A binder for the bacterial DUF192 domain-containing protein faces a site of mixed chemistry. Its strands offer backbone groups for hydrogen bonding, while hydrophobic side chains lie among charged ones, so the binder must cover nonpolar surface without leaving buried polar groups unpaired.

The target sequence is: MARTPEAWRRGLGLREEGLEALLYLFPEATDAPFSAEGYRFPVVVAFLDGTLRVLQVKRLSPGEVYAPGTAYRGVLEVREGLLSLAPGDQVVS

The starting design, an 87-residue minibinder, is: MLRLPFNNGVEVFIRLELDPERGIATVILRIESNGREYEFDITADLREPYQRFTIVLPLDDDETLTIIVEFINENDNLIIRIIFRFD

Computed backbone of the complex, before any changes:
Amino acid sequence: MARTPEAWRRGLGLREEGLEALLYLFPEATDAPFSAEGYRFPVVVAFLDGTLRVLQVKRLSPGEVYAPGTAYRGVLEVREGLLSLAPGDQVVS
Amino acid sequence: MLRLPFNNGVEVFIRLELDPERGIATVILRIESNGREYEFDITADLREPYQRFTIVLPLDDDETLTIIVEFINENDNLIIRIIFRFD
């Protein structure tokens, strides 16, 4: 009851202290820009395809808006310094 | 499968399985830390509008990994959110 849908809408980005990483997976591909509006610290954003392969990695400063220029099915955002990602990173077993 | 190699040496591996015929989604998490491995299969009913699962995993050196997995199904649009927090 205290865990309403409004919590996920507010958590569409790393805005709160204490959150280390946030992964979103979308039902359909999108090319929408990513916005770091309201962020208090820089983040590293990985745009993912439908198999969770990293398509692109971009560091964003607070307030920055970035259009990846390609379709993606997921977004991983990580507070800067917590992990290292590169395009094409994926572990397949 | 997505690999998240955190700078503290913890590695998280994530795989998603959707089974719309059965109306379920499964997030498979494998965590590797200090030579130990943990695996969690988190299955959600796709007919529910919201489901939240919390994993609290004590690690070595008094560190705790909290993983929150949310399945948000609004107007036939499923969004899966996974939150990682080290304490």

All structures and outcomes here are computed predictions, and none has been measured experimentally. In the starting model, the binder's seventh strand pairs with the target's backbone between Glu20 and Leu25, while its first strand lies against several target leucines. Each design is made from the best so far, the incumbent, and its mutations are carried forward only if it outperforms that incumbent.

## Design 1: M1E/L16K

The binder's terminal Met1 makes a backbone hydrogen bond with target Val91, and Leu16, on the second strand, rests on target Leu25. Making both charged is predicted to be harmless but brings no gain. Both new residues only graze the target, which suggests that the original contacts contribute little.

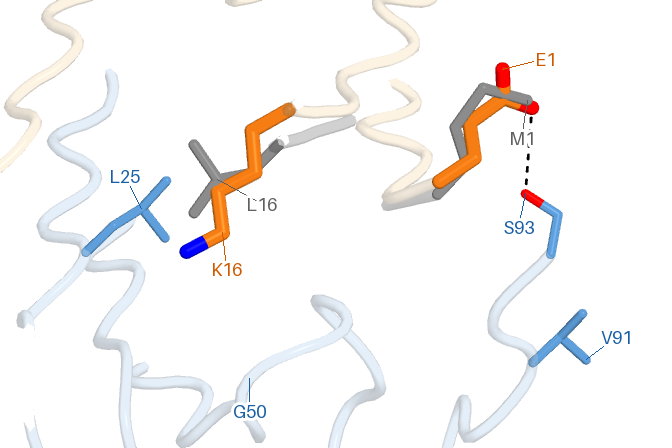
M1E/L16K near target Leu25, Gly50, Val91 and Ser93, with old side chains gray, new ones orange and target residues blue. Dashes in these pictures mark polar contacts in a single prediction; the text counts only contacts that most of the models share.

## Design 2: M1Y/L4F/N7T/I83V

Besides Met1, this design replaces Leu4, which touches target Leu76 and Leu83; the loop residue Asn7, which hydrogen-bonds to the target backbone at Gly81 and Leu82; and Ile83, which meets target Leu22. It underperforms in silico. The binder can no longer be placed reliably, and no single mutation can be blamed.

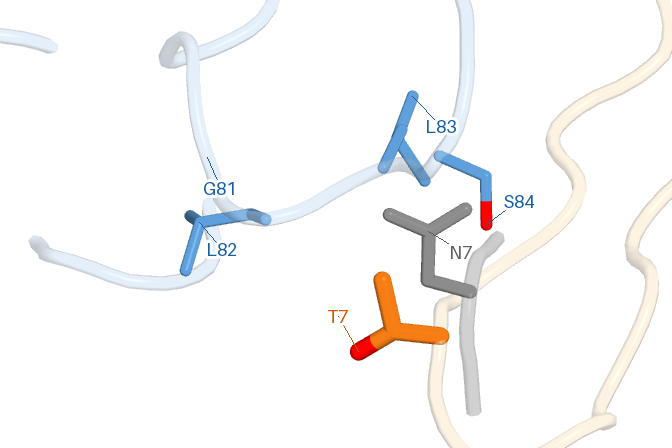
N7T beside target Gly81, Leu82, Leu83 and Ser84.

## Design 3: E74I/F84V

Glu74, on the sixth strand, brushes target Trp8, while Phe84, on the seventh, covers target Ala21 and pairs with the backbone there and at Glu20. The calculation is indifferent to the change. Ile74 finds no steady partner, and Val84 keeps both backbone bonds, which may explain why the ring is dispensable.

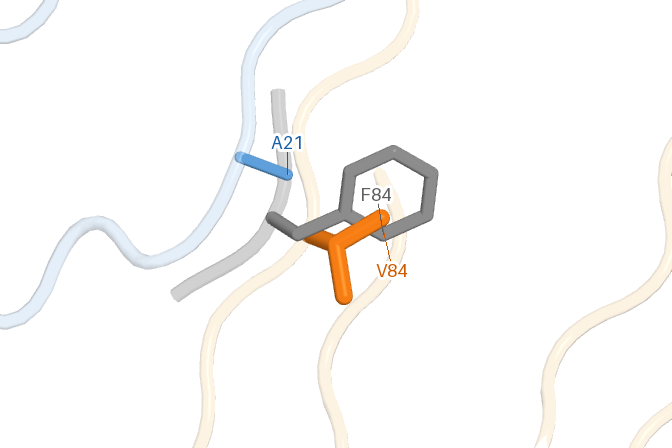
F84V beside target Ala21.

## Design 4: F6W/F84L

Phe6, on the first strand, touches target Leu83 and shares target Ala21 with Phe84. This design outperforms the start in silico and becomes the incumbent. Trp6 keeps both partners and adds target Glu20, Val78 and Leu82, whereas Leu84 repeats the old contacts. The broader indole ring is the likelier source of the gain, although it is not tested alone.

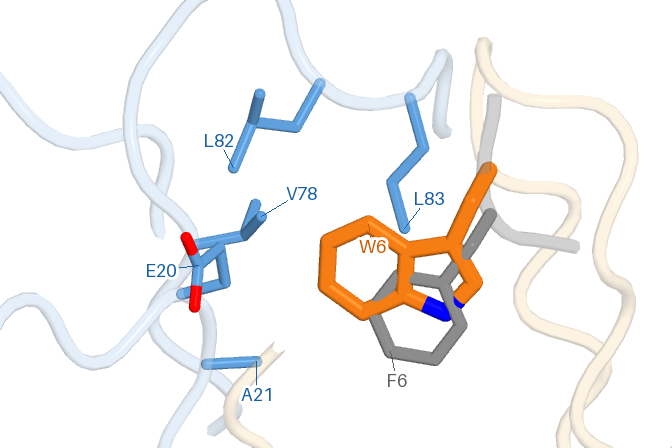
F6W among target Glu20, Ala21, Val78, Leu82 and Leu83.

## Design 5: I72M/I79Y/L84F

In the incumbent, sixth-strand Ile72 has no lasting contact, seventh-strand Ile79 touches target Trp8, and Leu84 sits on target Ala21. The calculation favors the mutations, and all three are kept. Met72 reaches target Trp8, Tyr79 spans that ring and target Pro27, and Phe84 contacts what leucine did. Fuller enclosure of the target's tryptophan plausibly accounts for the improvement.

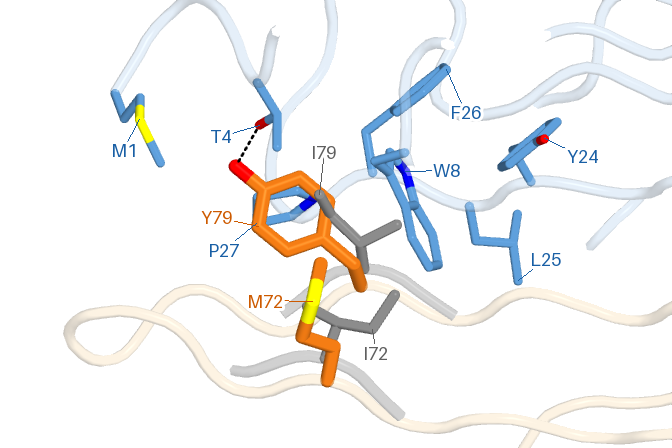
I79Y and I72M near target Thr4, Trp8, Tyr24 and Pro27.

## Design 6: M1G/W6F/M72R

Met1 now bonds to the backbone of target Thr51, Trp6 covers the patch around target Ala21, and Met72 lies on target Trp8. Replacing them is predicted to be harmful. Gly1 keeps its bond and Arg72 touches target Pro5 and Trp8, but Phe6 misses target Glu20 and Leu82. The smaller ring is a likely cause, though the new charge may contribute.

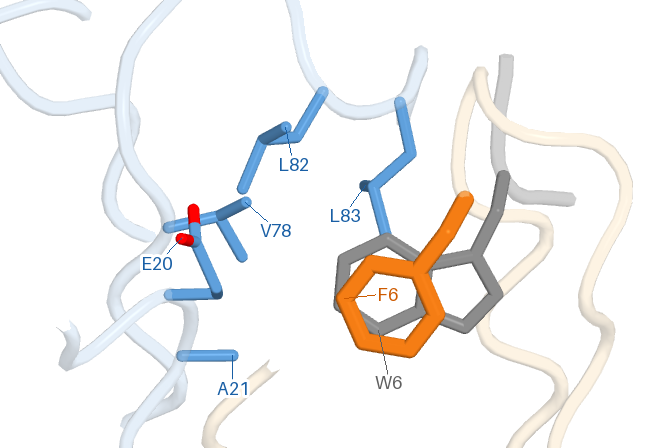
W6F among target Glu20, Ala21, Val78, Leu82 and Leu83.

## Design 7: L4V/E74D/R85E

Leu4 leans on target Leu83, Glu74 has no steady partner, and Arg85 skims target Gly18 to Glu20. The design is disfavored by the calculation. Despite new backbone bonds elsewhere and contact between Asp74 and target Pro5, Val4 scarcely reaches the target's leucines, and Glu85 brings a like charge near target Glu20. Either could explain the loss.

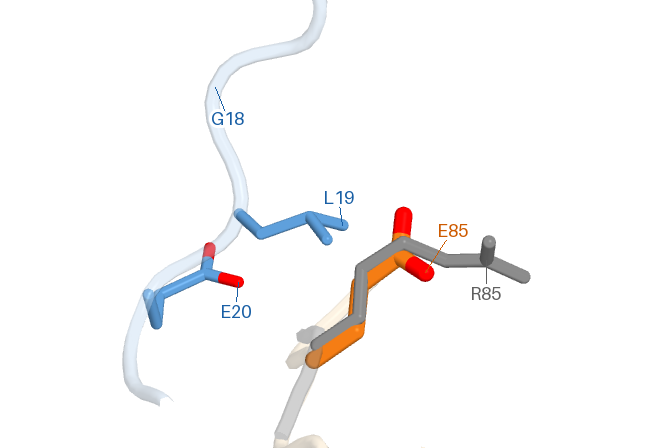
R85E beside target Gly18, Leu19 and Glu20.

## Design 8: I80M/F84V

Ile80 and Phe84 both pair with the target's strand, their side chains on its Leu25 and Ala21 respectively. The result is a computed tie, so the incumbent stays. Met80 preserves its contacts and Val84 retains only the backbone bond to target Ala21, suggesting that both positions accept varied hydrophobic shapes.

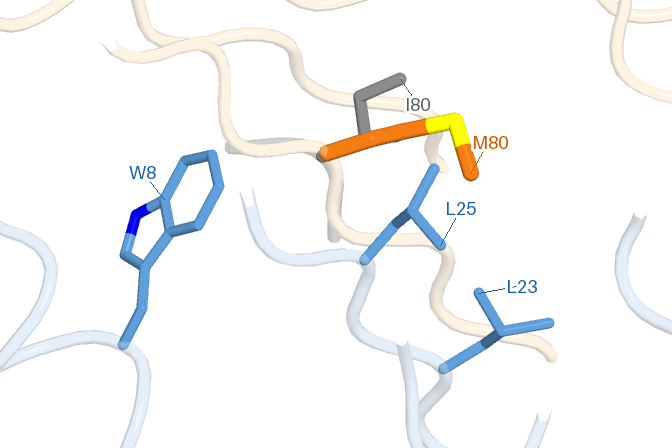
I80M near target Trp8, Leu23 and Leu25.

## Design 9: Y79I/F86L

Tyr79 bridges target Trp8 and Pro27, and Phe86 makes a backbone hydrogen bond to target Glu20. Removing both rings underperforms in silico. The aliphatic replacements make only glancing contact and the bond disappears, so both ends of the seventh strand probably loosen.

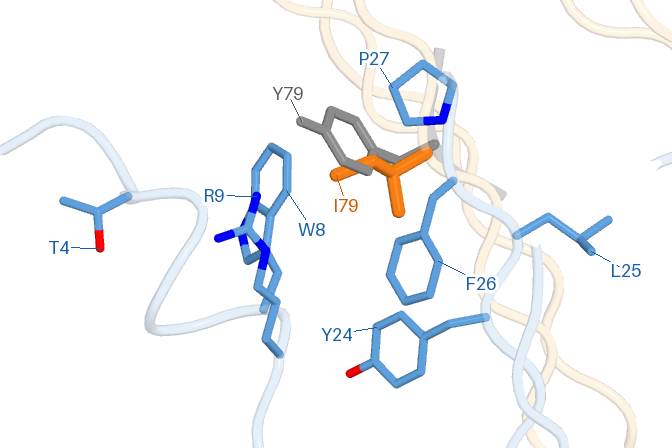
Y79I near target Trp8, Tyr24, Phe26 and Pro27.

## Design 10: L2K/L4K

On the first strand, Leu2 meets target Leu48 and Leu4 meets target Leu83. Two lysines here are predicted to be very harmful. No dependable binding geometry remains, probably because a leucine-rich surface cannot compensate charged groups for the water they would lose.

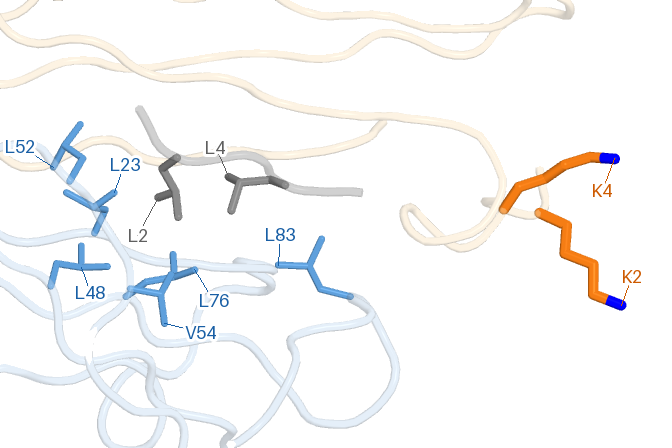
L2K/L4K laid onto the earlier design's pose, near target Leu23, Leu48, Leu76 and Leu83.

## Design 11: E74R/I83D

Glu74 has no consistent contact, whereas Ile83 nestles against target Leu19 and Leu22. The calculation strongly disfavors this design. Arg74 only grazes target Pro5, Asp83 remains against both leucines, and binder Phe86 loses its hydrogen bond. A carboxylate in nonpolar surroundings is the likelier problem, and aspartate also suits strands poorly.

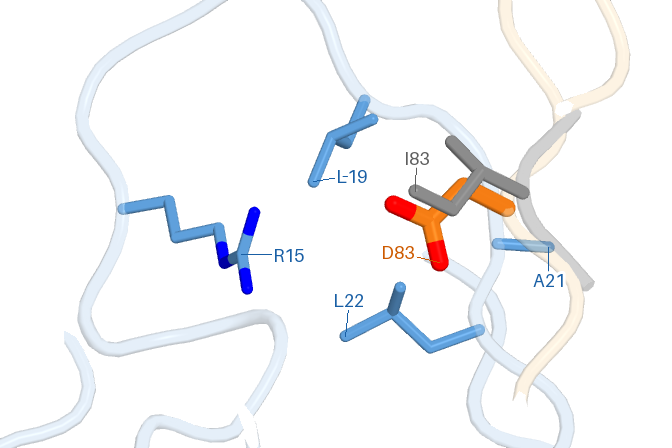
I83D near target Arg15, Leu19, Ala21 and Leu22.

## Design 12: E74D/R81M

The unengaged Glu74 changes along with Arg81, which lies on target Trp8 and Tyr24, close to the like charge of target Arg15. The pair is predicted to be neutral and is not kept. Asp74 stays unengaged, while Met81 touches all three residues and target Leu22. These contacts do not explain why removing the apparent repulsion gains nothing.

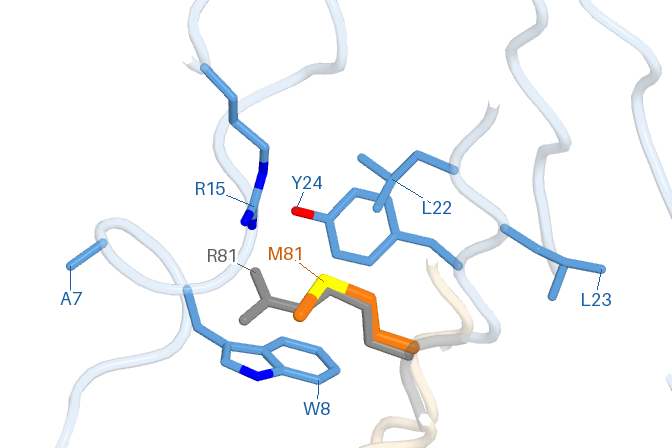
R81M among target Trp8, Arg15, Leu22 and Tyr24.

## Design 13: W6D/L78P/R85N

Trp6 contacts target Glu20, Ala21, Leu82 and Leu83, while Leu78 and Arg85 only skirt the target. This design underperforms severely in silico and has no trustworthy bound arrangement. Aspartate replaces a broad ring with a charge, and proline may disrupt the seventh strand, but their effects cannot be separated.

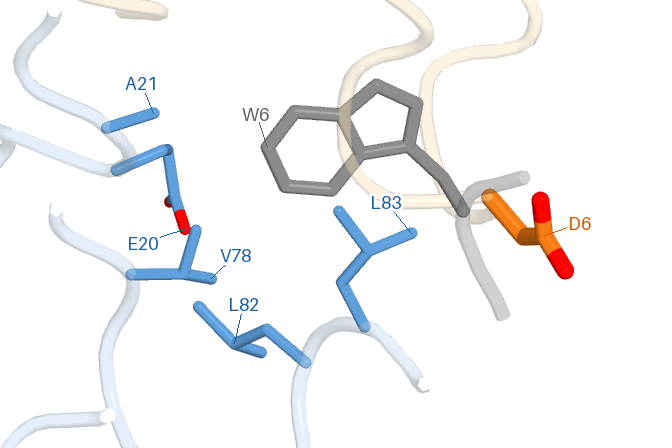
W6D with target Glu20, Ala21, Val78, Leu82 and Leu83.

## Design 14: W6L/L16M

Trp6, over target Ala21, now changes together with Leu16, which lightly touches target Leu25, Gly50 and Leu52. The design is heavily disfavored by the calculation, and its placement is uncertain. Since position 16 tolerates even lysine in an earlier background, the inference is that position 6 needs a large aromatic surface as well as hydrophobicity.

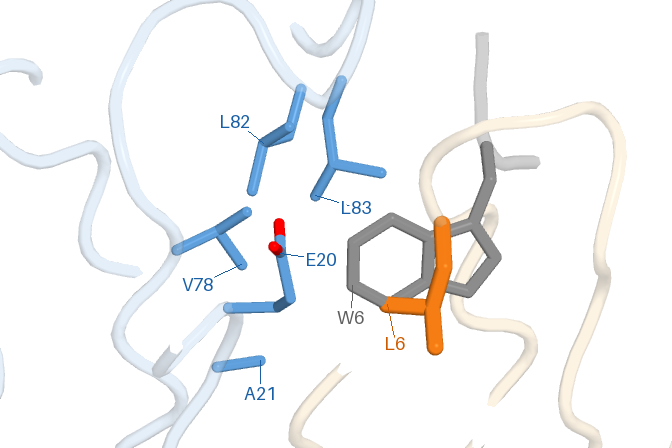
W6L with target Glu20, Ala21, Val78, Leu82 and Leu83.

## Design 15: M1S/L4I/I80V/R81Q

Met1 bonds to target Thr51, Leu4 touches target Leu83, Ile80 pairs with target Leu25, and Arg81 sits near target Arg15. The combination outperforms the incumbent in silico and replaces it. Ser1 and Val80 preserve the old contacts, Ile4 shifts to target Leu76, and binder Arg3 and Pro5 gain backbone bonds with target Val92 and Ser84. Gln81 hydrogen-bonds to target Arg15, an interaction Met81 lacks, which may contribute to a gain belonging to the four mutations jointly.

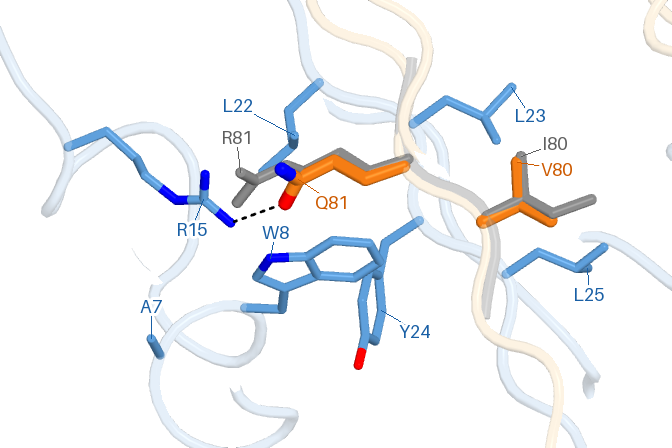
R81Q and I80V near target Trp8, Arg15, Leu22 and Leu25.

## Design 16: L2Q/R3F

Leu2 rests on target Leu48, and Arg3 both touches target Val92 and pairs with its backbone. The mutations are predicted to be highly damaging. The model finds no reliable complex, possibly because polar glutamine suits the leucine surface poorly.

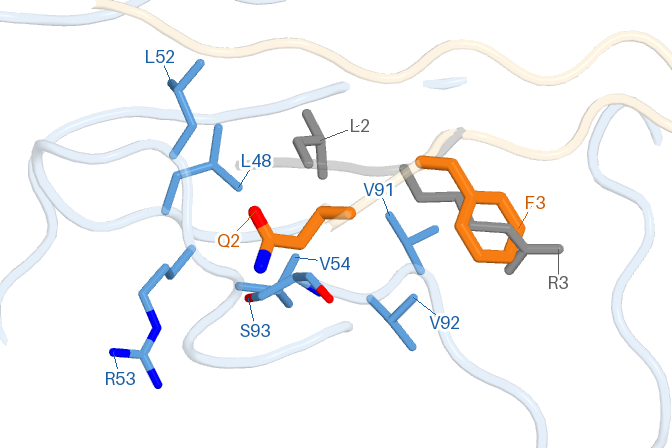
L2Q/R3F laid onto the earlier design's pose, near target Leu48, Leu52, Val91 and Val92.

## Design 17: R3F/N77R

Arg3, on target Val92, now changes alongside Asn77, which touches target Pro27 from the seventh strand. The design matches the incumbent in silico without displacing it. Phe3 keeps the old contacts, and Arg77 adds a salt bridge to target Glu28 for no net benefit. Tolerance of R3F points to L2Q as the cause of the preceding loss.

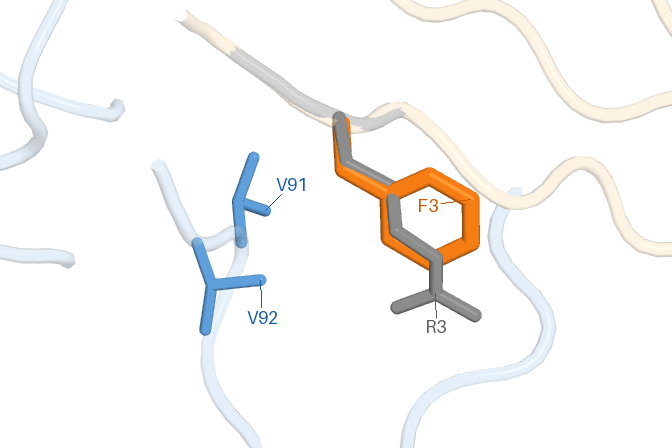
R3F beside target Val91 and Val92.

## Design 18: E74L/N77K

In the incumbent, Glu74 lies against target Pro5 and Asn77 against target Pro27. The mutations are predicted to be helpful, and both are kept. Each retains its proline contact, and Lys77 forms a salt bridge with target Glu28. Because a similar bridge brings no evident gain with arginine, leucine's nonpolar match to proline may matter more, though neither mutation is isolated.

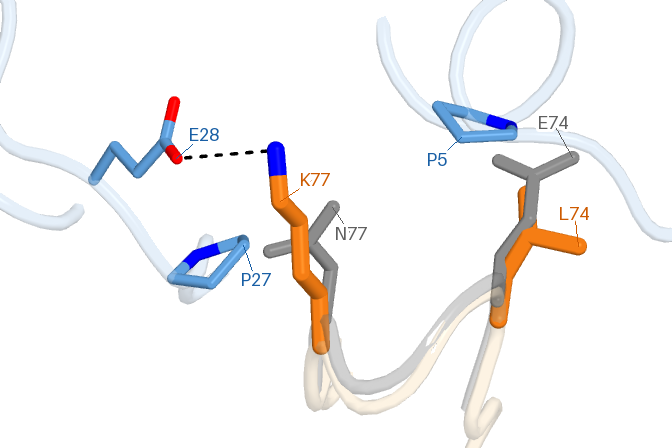
N77K and E74L near target Pro5, Pro27 and Glu28.

## What the predictions favor

Design 18 is the best overall, far outperforming the start in silico with a confidently predicted interface. Its sequence is: SLRIPWNNGVEVFIRLELDPERGIATVILRIESNGREYEFDITADLREPYQRFTIVLPLDDDETLTIIVEFMNLNDKLYVQIIFRFD

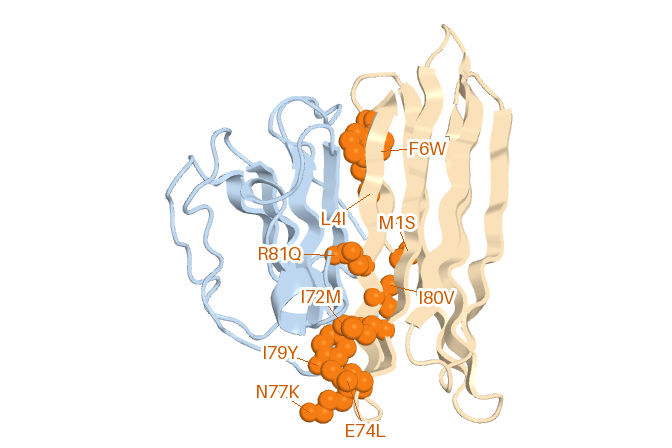
The final complex, with the target pale blue, the binder pale orange and side chains that differ from the start as orange spheres.

The predictions favor a binder that pairs with the target's strand through positions 80, 82 and 84 and surrounds that pairing with nonpolar contact. On the first strand, they prefer tryptophan at 6, with leucine at 2 and isoleucine or leucine at 4 facing the target's leucines. Around target Pro5 and Trp8, they favor tyrosine at 79, methionine at 72 and leucine at 74, while isoleucine at 83 covers target Leu19. Polar side chains fit where they have partners: glutamine at 81 for target Arg15, and perhaps lysine at 77 for target Glu28.

Binder positions 1, 3, 16, 80 and 84 appear more permissive. Although these preferences are inferred from combined mutations, the calculations argue against a smaller residue at 6, the joint loss of the rings at 79 and 86, and polar or charged side chains at 2, 4 or 83.